How can a small protein hold a surface where greasy side chains lie among charged ones? It must cover the nonpolar groups without crowding them and leave the charges with partners or water. Here that surface belongs to a DUF2087 domain-containing protein from a Bacteroidota bacterium, and the candidates are 86-residue minibinders. Every structure and binding effect below is computed, not measured.

Target sequence: MTWEALLEKIEKRFGTSPSEEALLFLIGLNELGGWPAGEERQVKADLIRLGTAVLLCRAGYLERTGTDAEGWPVYERRAPLPPWPAAQQRRFLREAILSYFAEIGEL

Starting binder: SRARRERAERFLRRLEEPLEEVAERFGEHAARVVRALLFLVFDVDDELSPEDRRALREDLRADRDYLSRRGLGREVRRAVIRLAVR

A model of the two together, with the target as the first chain:
């Protein structure tokens, strides 16, 4: 399934579709396993960052090394990030998002 | 904006049936959590009044306690994901 096909399907059903950040937020929520305490905008931003880290870890750029005192996964750099132009970085993230949801059986 | 509000209203109307299905399967507290999370996913929470934003926050807090007592956290998160990506 392509990114465009996914968004078209969701838009047809609901009249709107989620952003890349919204899908990263869902990945972070799924991987954290709960709703952390705190202000909702900060929690959303933290979950977007976690979702991004999860995808970079699956791609081999980060390694999960532990869990902090608040229950958040800790990541360290495993390989340098390629110096991609912005458009290639977007394509990487979109494909990584699609792969994640396909792997957990939701696409 | 007016365009964003109209989109949010269309979104809410199209969620009614799926949310009724969630309530049938997992109860009204689960349906409220799914609704609250979908508001955040589709960015409709910015169109809420301060009172409605407080209610959203309370729904998330109260239903976290409900989910903890009932062991339904994973199923509710799956429901949110399924509605957001299919």
């Amino acid at each position: 399934m392509t990114w465009e096909a996914l968004l078209e399907k969701i838009e047809k059903r609901f009249g709107t579709s989620p952003s890349e950040e919204a899908l990263l937020f869902l990945i972070g929520l799924n991987e954290l396993g709960g709703w952390p305490a705190g202000e909702e905008r900060q929690v959303k931003a933290d979950l977007i960052r976690l979702g991004t880290a999860v995808l970079l870890c699956r791609a081999g750029y980060l390694e999960r090394t532990g869990t902090d005192a608040e229950g958040w996964p800790v990541y360290e750099r495993r390989a340098p990030l390629p110096p991609w132009p912005a458009a290639q970085q977007r394509r990487f993230l979109r494909e990584a998002i699609l792969s994640y949801f396909a792997e957990i059986g939701e696409l | 904006s007016r365009a964003r509000r109209e989109r949010a209203e269309r979104f809410l109307r199209r969620l009614e049936e799926p949310l009724e299905e969630v309530a049938e399967r997992f109860g009204e507290h689960a349906a409220r959590v799914v609704r609250a999370l979908l508001f955040l996913v589709f960015d409709v929470d910015d169109e809420l009044s301060p009172e409605d934003r407080r209610a959203l926050r309370e729904d998330l807090r109260a239903d976290r306690d409900y989910l903890s007592r009932r062991g339904l956290g994973r199923e509710v998160r799956r429901a949110v994901i399924r509605l957001a990506v299919r």

Mutations are always in the binder. Each candidate is made from, and compared with, the reference: the best design so far, initially the starting binder.

Leu40 lies against target Trp35 and makes a backbone hydrogen bond to target Lys44, while Arg77 contacts target Leu29 and hydrogen-bonds to the target's Gly33 backbone. What follows from Leu40 to Trp with Arg77 to Met?

Prediction: The pair is predicted to weaken binding. Trp40 turns to target Phe25 and Glu40, and Met77 keeps only Leu29. Reduced coverage of Trp35 may contribute, but the mutations cannot be separated.

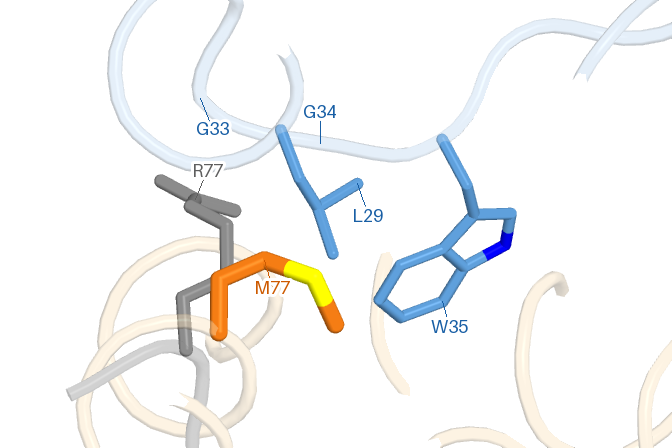
Arg77 to Met beside target Leu29, Gly33 and Trp35, with the old side chain gray, the new one orange and target residues blue. The close-ups each come from a single predicted structure, whose polar contacts are dashed; some don't hold up in repeat predictions, and the text doesn't count them.

Ala84, in helix 4, just grazes target Ile10, Pro18 and Leu26. What does Ala84 to Tyr do?

Prediction: Binding is predicted to diminish sharply. No reliable bound arrangement emerges; the ring is probably too large for the space.

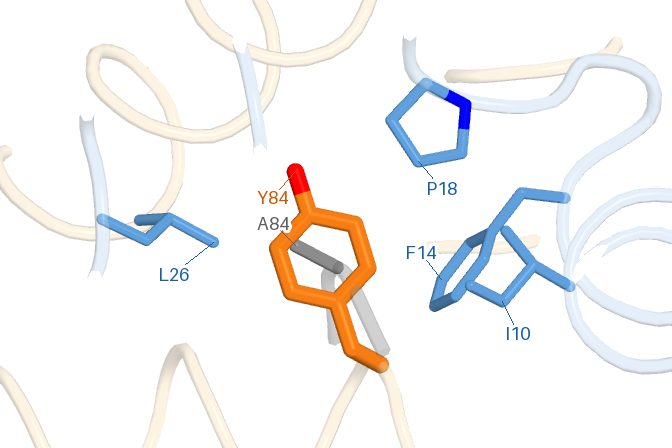
Ala84 to Tyr near target Ile10, Phe14, Pro18 and Leu26.

Arg64 brushes target Trp35 and Ala37, and Arg86 brushes target Lys9 and Arg13. What if Ala84 to Tyr comes with Arg64 to Ser and Arg86 to Asp?

Prediction: This is predicted to be strongly deleterious. Tyr84 now meets target Ile10, Phe14, Leu26 and Phe101, but binder Arg82 loses its salt bridge to target Glu106. Ser64 and Asp86 engage little. Accommodating the ring may displace helix 4.

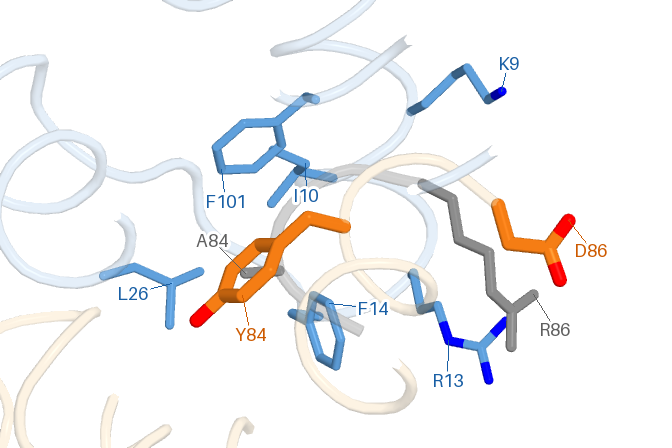
Ala84 to Tyr and Arg86 to Asp near target Lys9, Ile10, Arg13 and Phe14, with the old binder laid onto the new pose.

Val41, in helix 2, touches target Phe25 and Leu26; Asp46 has no lasting partner; Leu83 skims target Arg13 and Phe14. How do Val41 to Ala, Asp46 to Arg and Leu83 to Val fare?

Prediction: They are predicted to strengthen binding, and all three enter the reference. Ala41 keeps Phe25, the Val83 backbone hydrogen-bonds to Arg13, and binder Asp43 gains a salt bridge to target Arg41. Arg46 also touches Arg41, despite their like charges. Smaller side chains may let the helices settle better.

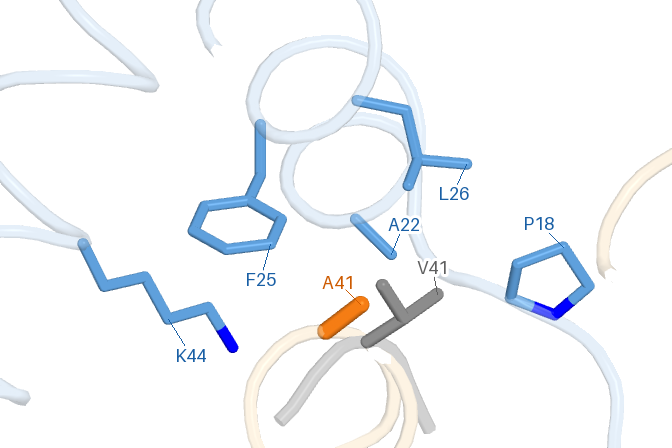
Val41 to Ala among target Ala22, Phe25 and Leu26.

Val33 rests on target Trp35, Asp45 pairs with target Arg41, and Arg78 bonds to target Glu106 and the Ile104 backbone. What about Val33 to Gln, Asp45 to Trp and Arg78 to Asn?

Prediction: Binding is predicted to weaken greatly, and the complex cannot be modelled with confidence. Removing charges while making a nonpolar contact polar may be too much together.

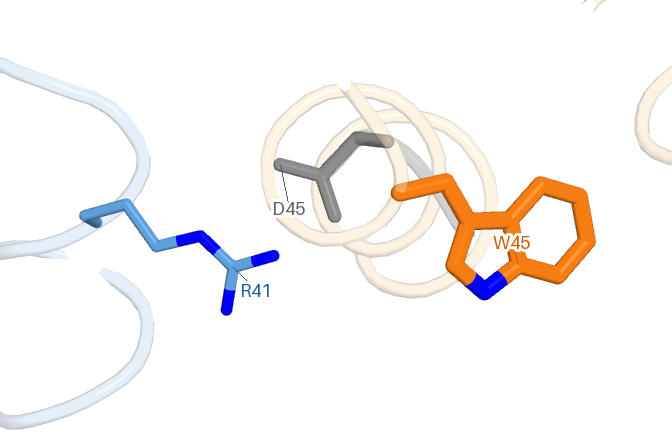
Asp45 to Trp near target Arg41, with the candidate laid onto the reference pose.

Phe42 nestles against target Ile10, Thr16 and Pro18. What happens with Phe42 to Tyr plus Asp45 to Thr, at the loop position paired with target Arg41?

Prediction: The combination is predicted to be deleterious. Tyr42 loses Thr16, and Thr45 forms no salt bridge. Either the lost charge or a hydroxyl in mostly nonpolar surroundings could be responsible.

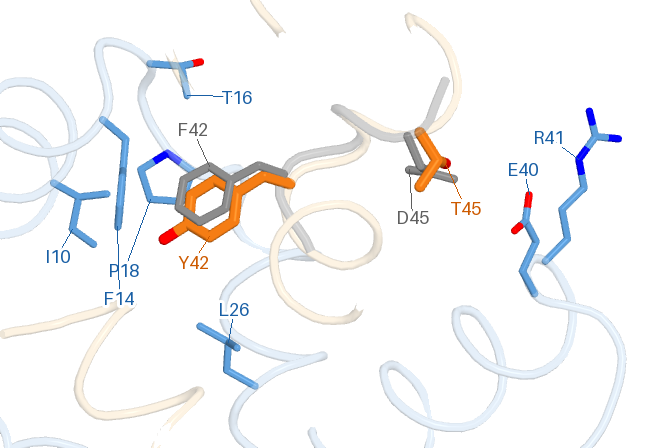
Phe42 to Tyr and Asp45 to Thr near target Ile10, Thr16, Pro18 and Arg41.

Ser68, in helix 3, hydrogen-bonds to target Trp35. What is the effect of Ser68 to Glu?

Prediction: It is predicted to be neutral, so the reference stands. Glu68 only brushes target Gly34 and Trp35, suggesting that the hydrogen bond contributes little.

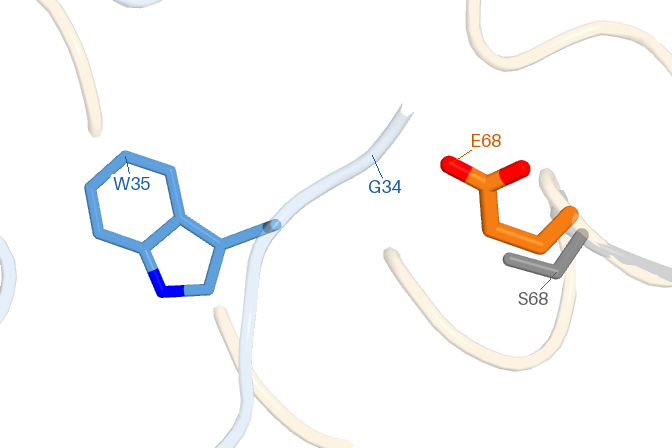
Ser68 to Glu beside target Gly34 and Trp35.

Asp43 pairs with target Arg41 and Lys44, while the backbones of Val85 and Arg86 bond to target Lys9 and Arg13, respectively. What do Asp43 to Gly, Val85 to Arg and Arg86 to Met bring?

Prediction: They are predicted to diminish binding greatly. Met86 keeps its backbone bond and Arg85 meets target Phe101, but Gly43 has no partner and binder Asp45 also lets go of Arg41. A looser, less acidic loop is one plausible cause.

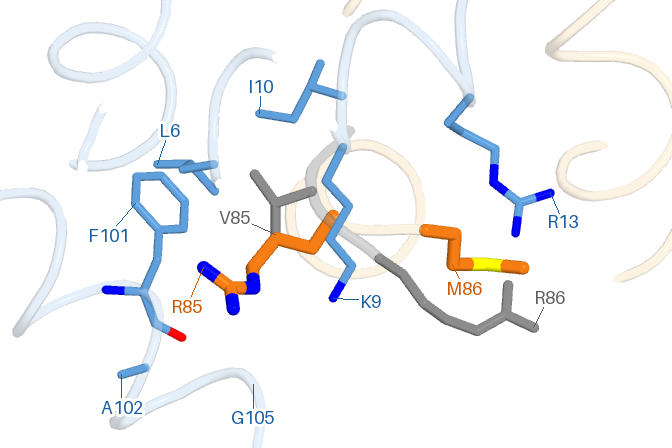
Val85 to Arg and Arg86 to Met near target Lys9, Arg13 and Phe101.

Asp43 and Asp45 both engage target Arg41, and Asp43 also reaches target Lys44. What results from Asp43 to Thr with Asp45 to Ser?

Prediction: The pair is predicted to be highly deleterious, leaving the binder's placement uncertain. Hydroxyls probably cannot replace carboxylates opposite this basic patch.

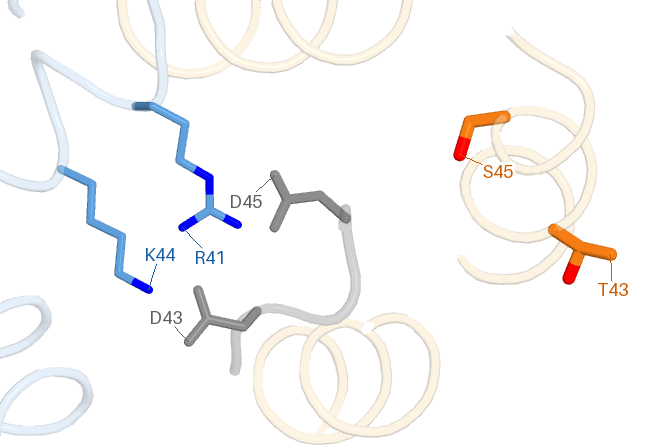
Asp43 to Thr and Asp45 to Ser near target Arg41 and Lys44, with the candidate laid onto the reference pose.

Ala41 touches target Phe25. What does Ala41 to Val do on its own?

Prediction: The reversal is predicted to weaken binding. Val41 adds target Ala22 and Leu26, yet binder Phe11, Val33 and Asp43 lose contacts. The extra bulk may prop the surfaces apart, which suggests alanine contributed to the earlier gain.

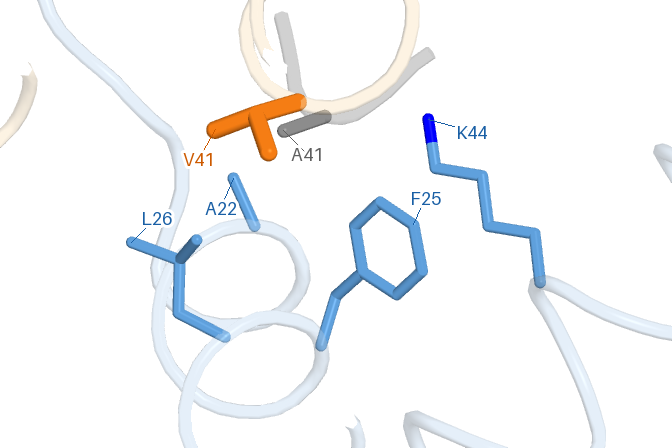
Ala41 to Val among target Ala22, Phe25 and Leu26.

Phe42 contacts target Ile10, Thr16 and Pro18, Arg64 lies along target Trp35 and bonds to the Pro36 backbone, and Arg86 makes a backbone bond to target Arg13. How do Phe42 to Tyr, Arg64 to Met and Arg86 to Asp compare?

Prediction: Binding is predicted to diminish. Tyr42 keeps its neighbours, Met64 loses the hydrogen bond, and the Asp86 backbone switches to target Lys9. Both Tyr42 candidates fall behind, but neither isolates that mutation.

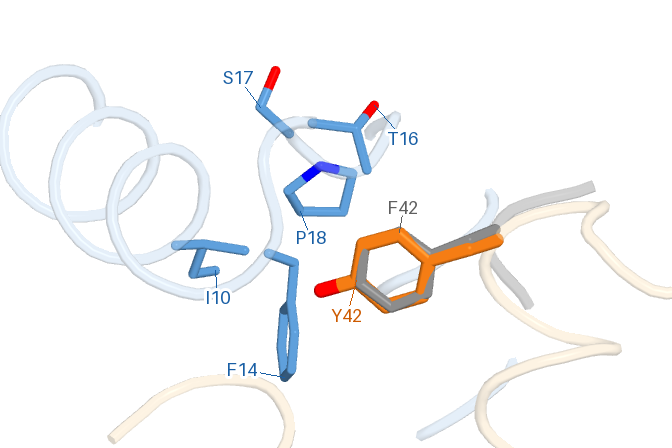
Phe42 to Tyr beside target Ile10, Thr16 and Pro18.

Arg77 now lies against target Leu29 and Trp35 and bonds to the target backbone at Leu29 and Leu32. What comes of Arg77 to Ala?

Prediction: Binding is predicted to stay about the same, and the reference keeps arginine. Ala77 touches target Leu29 and Gly33, while binder Leu40 and Leu60 pick up Trp35, perhaps compensating.

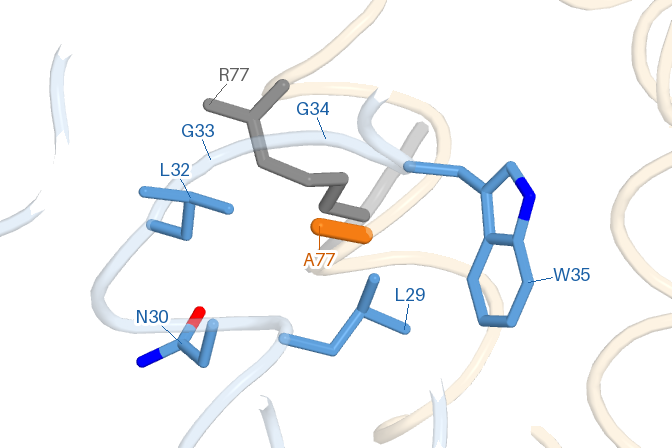
Arg77 to Ala near target Leu29, Leu32, Gly33 and Trp35.

With Ala41 still against target Phe25, what does Ala41 to Leu do?

Prediction: It is predicted to weaken binding severely. Leu41 reaches target Ala22, Phe25 and Leu26, but binder Val33, Ser68 and Arg77 leave target Trp35. The trend from alanine through valine to leucine points to crowding.

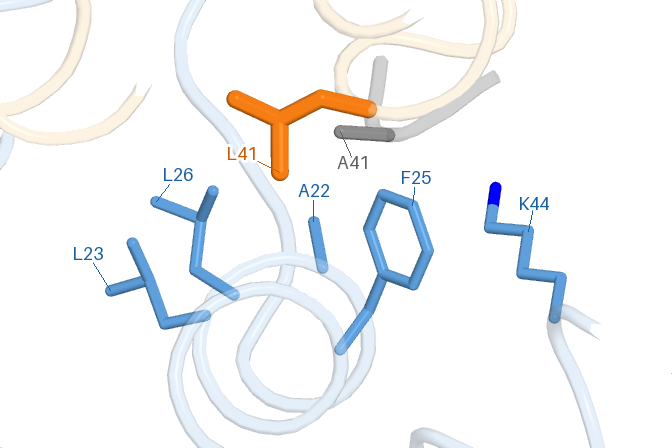
Ala41 to Leu among target Ala22, Phe25 and Leu26.

Arg14, in helix 1, lies against target Arg13 and Phe14 and bonds to the Lys12 backbone; Asp43 pairs with target Arg41 and Lys44. What of Arg14 to Ile with Asp43 to Arg?

Prediction: The effect is predicted to be strongly deleterious. Ile14 keeps the packing but loses the hydrogen bond, and Arg43 turns to target Glu21. Reversing the charge opposite basic residues is a likely liability.

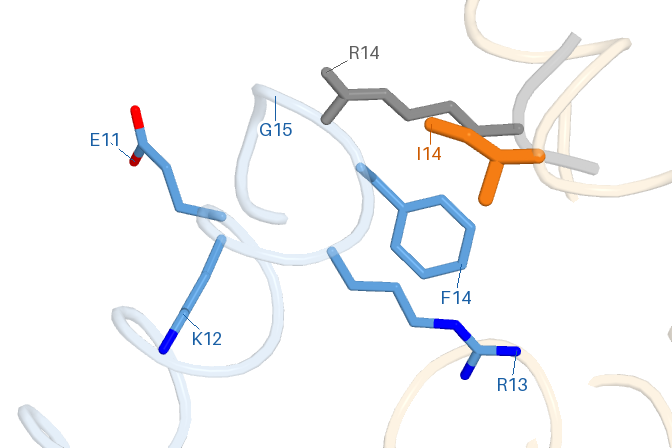
Arg14 to Ile beside target Lys12, Arg13 and Phe14.

Arg14 bonds to the target's Lys12 backbone, Asp45 pairs with target Arg41, and Arg82 pairs with target Glu106. What follows from Arg14 to Lys, Asp45 to Glu and Arg82 to Pro?

Prediction: Binding is predicted to diminish markedly. The binder shifts position: Lys14 preserves the old contacts, Glu45 switches to target Lys44, and Pro82 has no partner. Proline, which removes the charge and tends to disrupt helices, is the likeliest suspect.

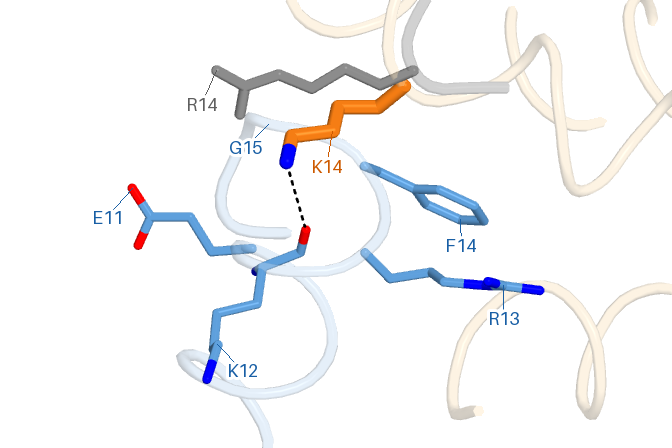
Arg14 to Lys beside target Lys12, Arg13 and Phe14.

Leu60 grazes target Glu40, and Ala84 grazes target Ile10, Phe14 and Leu26. How do Leu60 to Met and Ala84 to Thr fare?

Prediction: They are predicted to be neutral and are not retained. Met60 makes no steady contact, while Thr84 touches Leu26 and forms a backbone bond to target Arg13. Position 84 apparently has room for threonine, though not tyrosine.

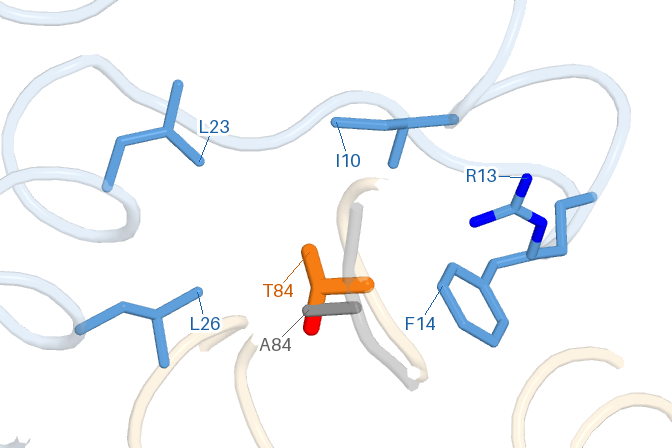
Ala84 to Thr near target Ile10, Arg13 and Leu26.

Leu37, in helix 2, rests on target Leu29 and Trp35. What does Leu37 to Tyr do?

Prediction: It is predicted to boost binding and joins the reference. Tyr37 keeps both neighbours and adds target Phe25 and Pro36. The ring probably fills available nonpolar space, outweighing the loss of the salt bridges from binder Asp43 and Asp45 to target Arg41.

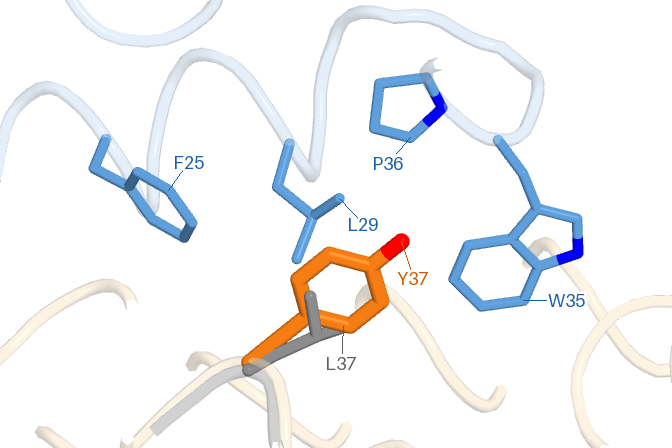
Leu37 to Tyr among target Phe25, Leu29, Trp35 and Pro36.

Val44, in the loop after helix 2, has no steady partner, while Ile81 sits among target Leu26, Asn30, Phe101, Ile104 and Glu106. What about Val44 to Phe with Ile81 to Leu?

Prediction: The pair is predicted to be beneficial and is carried forward. Phe44 reaches target Thr16, and Leu81 keeps the same neighbours. The gain could reflect newly covered surface, leucine's shape and helix preference, or both.

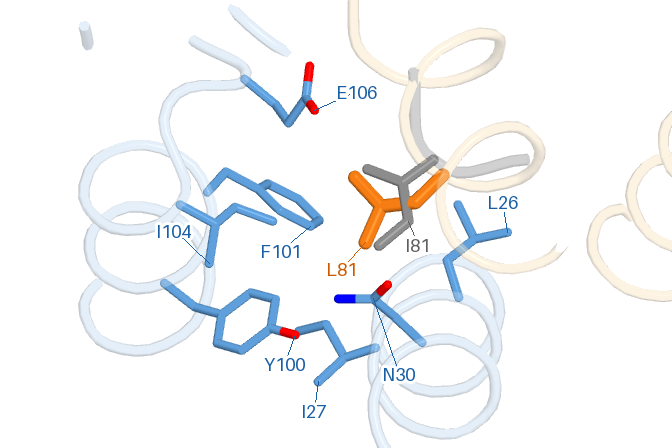
Ile81 to Leu among target Leu26, Asn30, Phe101 and Ile104.

This candidate is the best overall, carrying Leu37 to Tyr, Val41 to Ala, Val44 to Phe, Asp46 to Arg, Ile81 to Leu and Leu83 to Val. Its interface is confidently modelled, and it is predicted to bind far better than the starting binder.

Final binder: SRARRERAERFLRRLEEPLEEVAERFGEHAARVVRAYLFLAFDFDRELSPEDRRALREDLRADRDYLSRRGLGREVRRAVLRVAVR

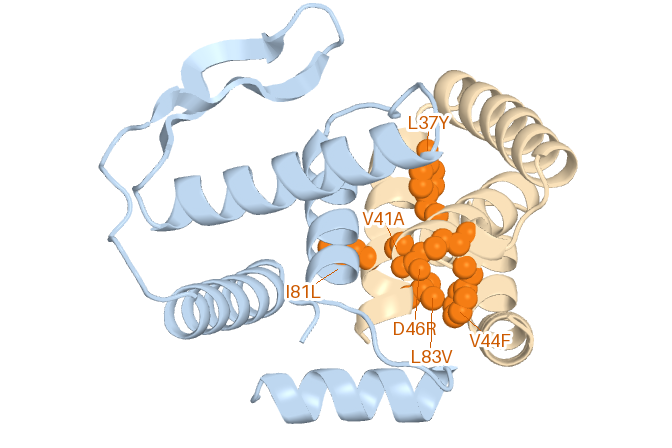
The final complex, with the target pale blue, the binder pale orange and side chains that differ from the start as orange spheres.

For this target, the predictions favor nonpolar side chains sized to their spaces. The clearest cases are tyrosine at binder position 37, spanning target Phe25, Leu29, Trp35 and Pro36, and alanine at 41, against Phe25. Binder Phe42 covers target Ile10, Thr16 and Pro18, and binder Phe11 and Leu15 cover target Phe14. Phe44 and Leu81 are favored as a pair.

Around this core, the predictions favor keeping binder Asp43 and Asp45 near target Lys44, and binder Arg78 and Arg82 near target Glu106, although these were only changed in combinations. Binder positions 68 and 77 appear tolerant. The changes to avoid are added bulk at 41, a large ring at 84, loss of the loop's negative charge and, probably, proline in helix 4.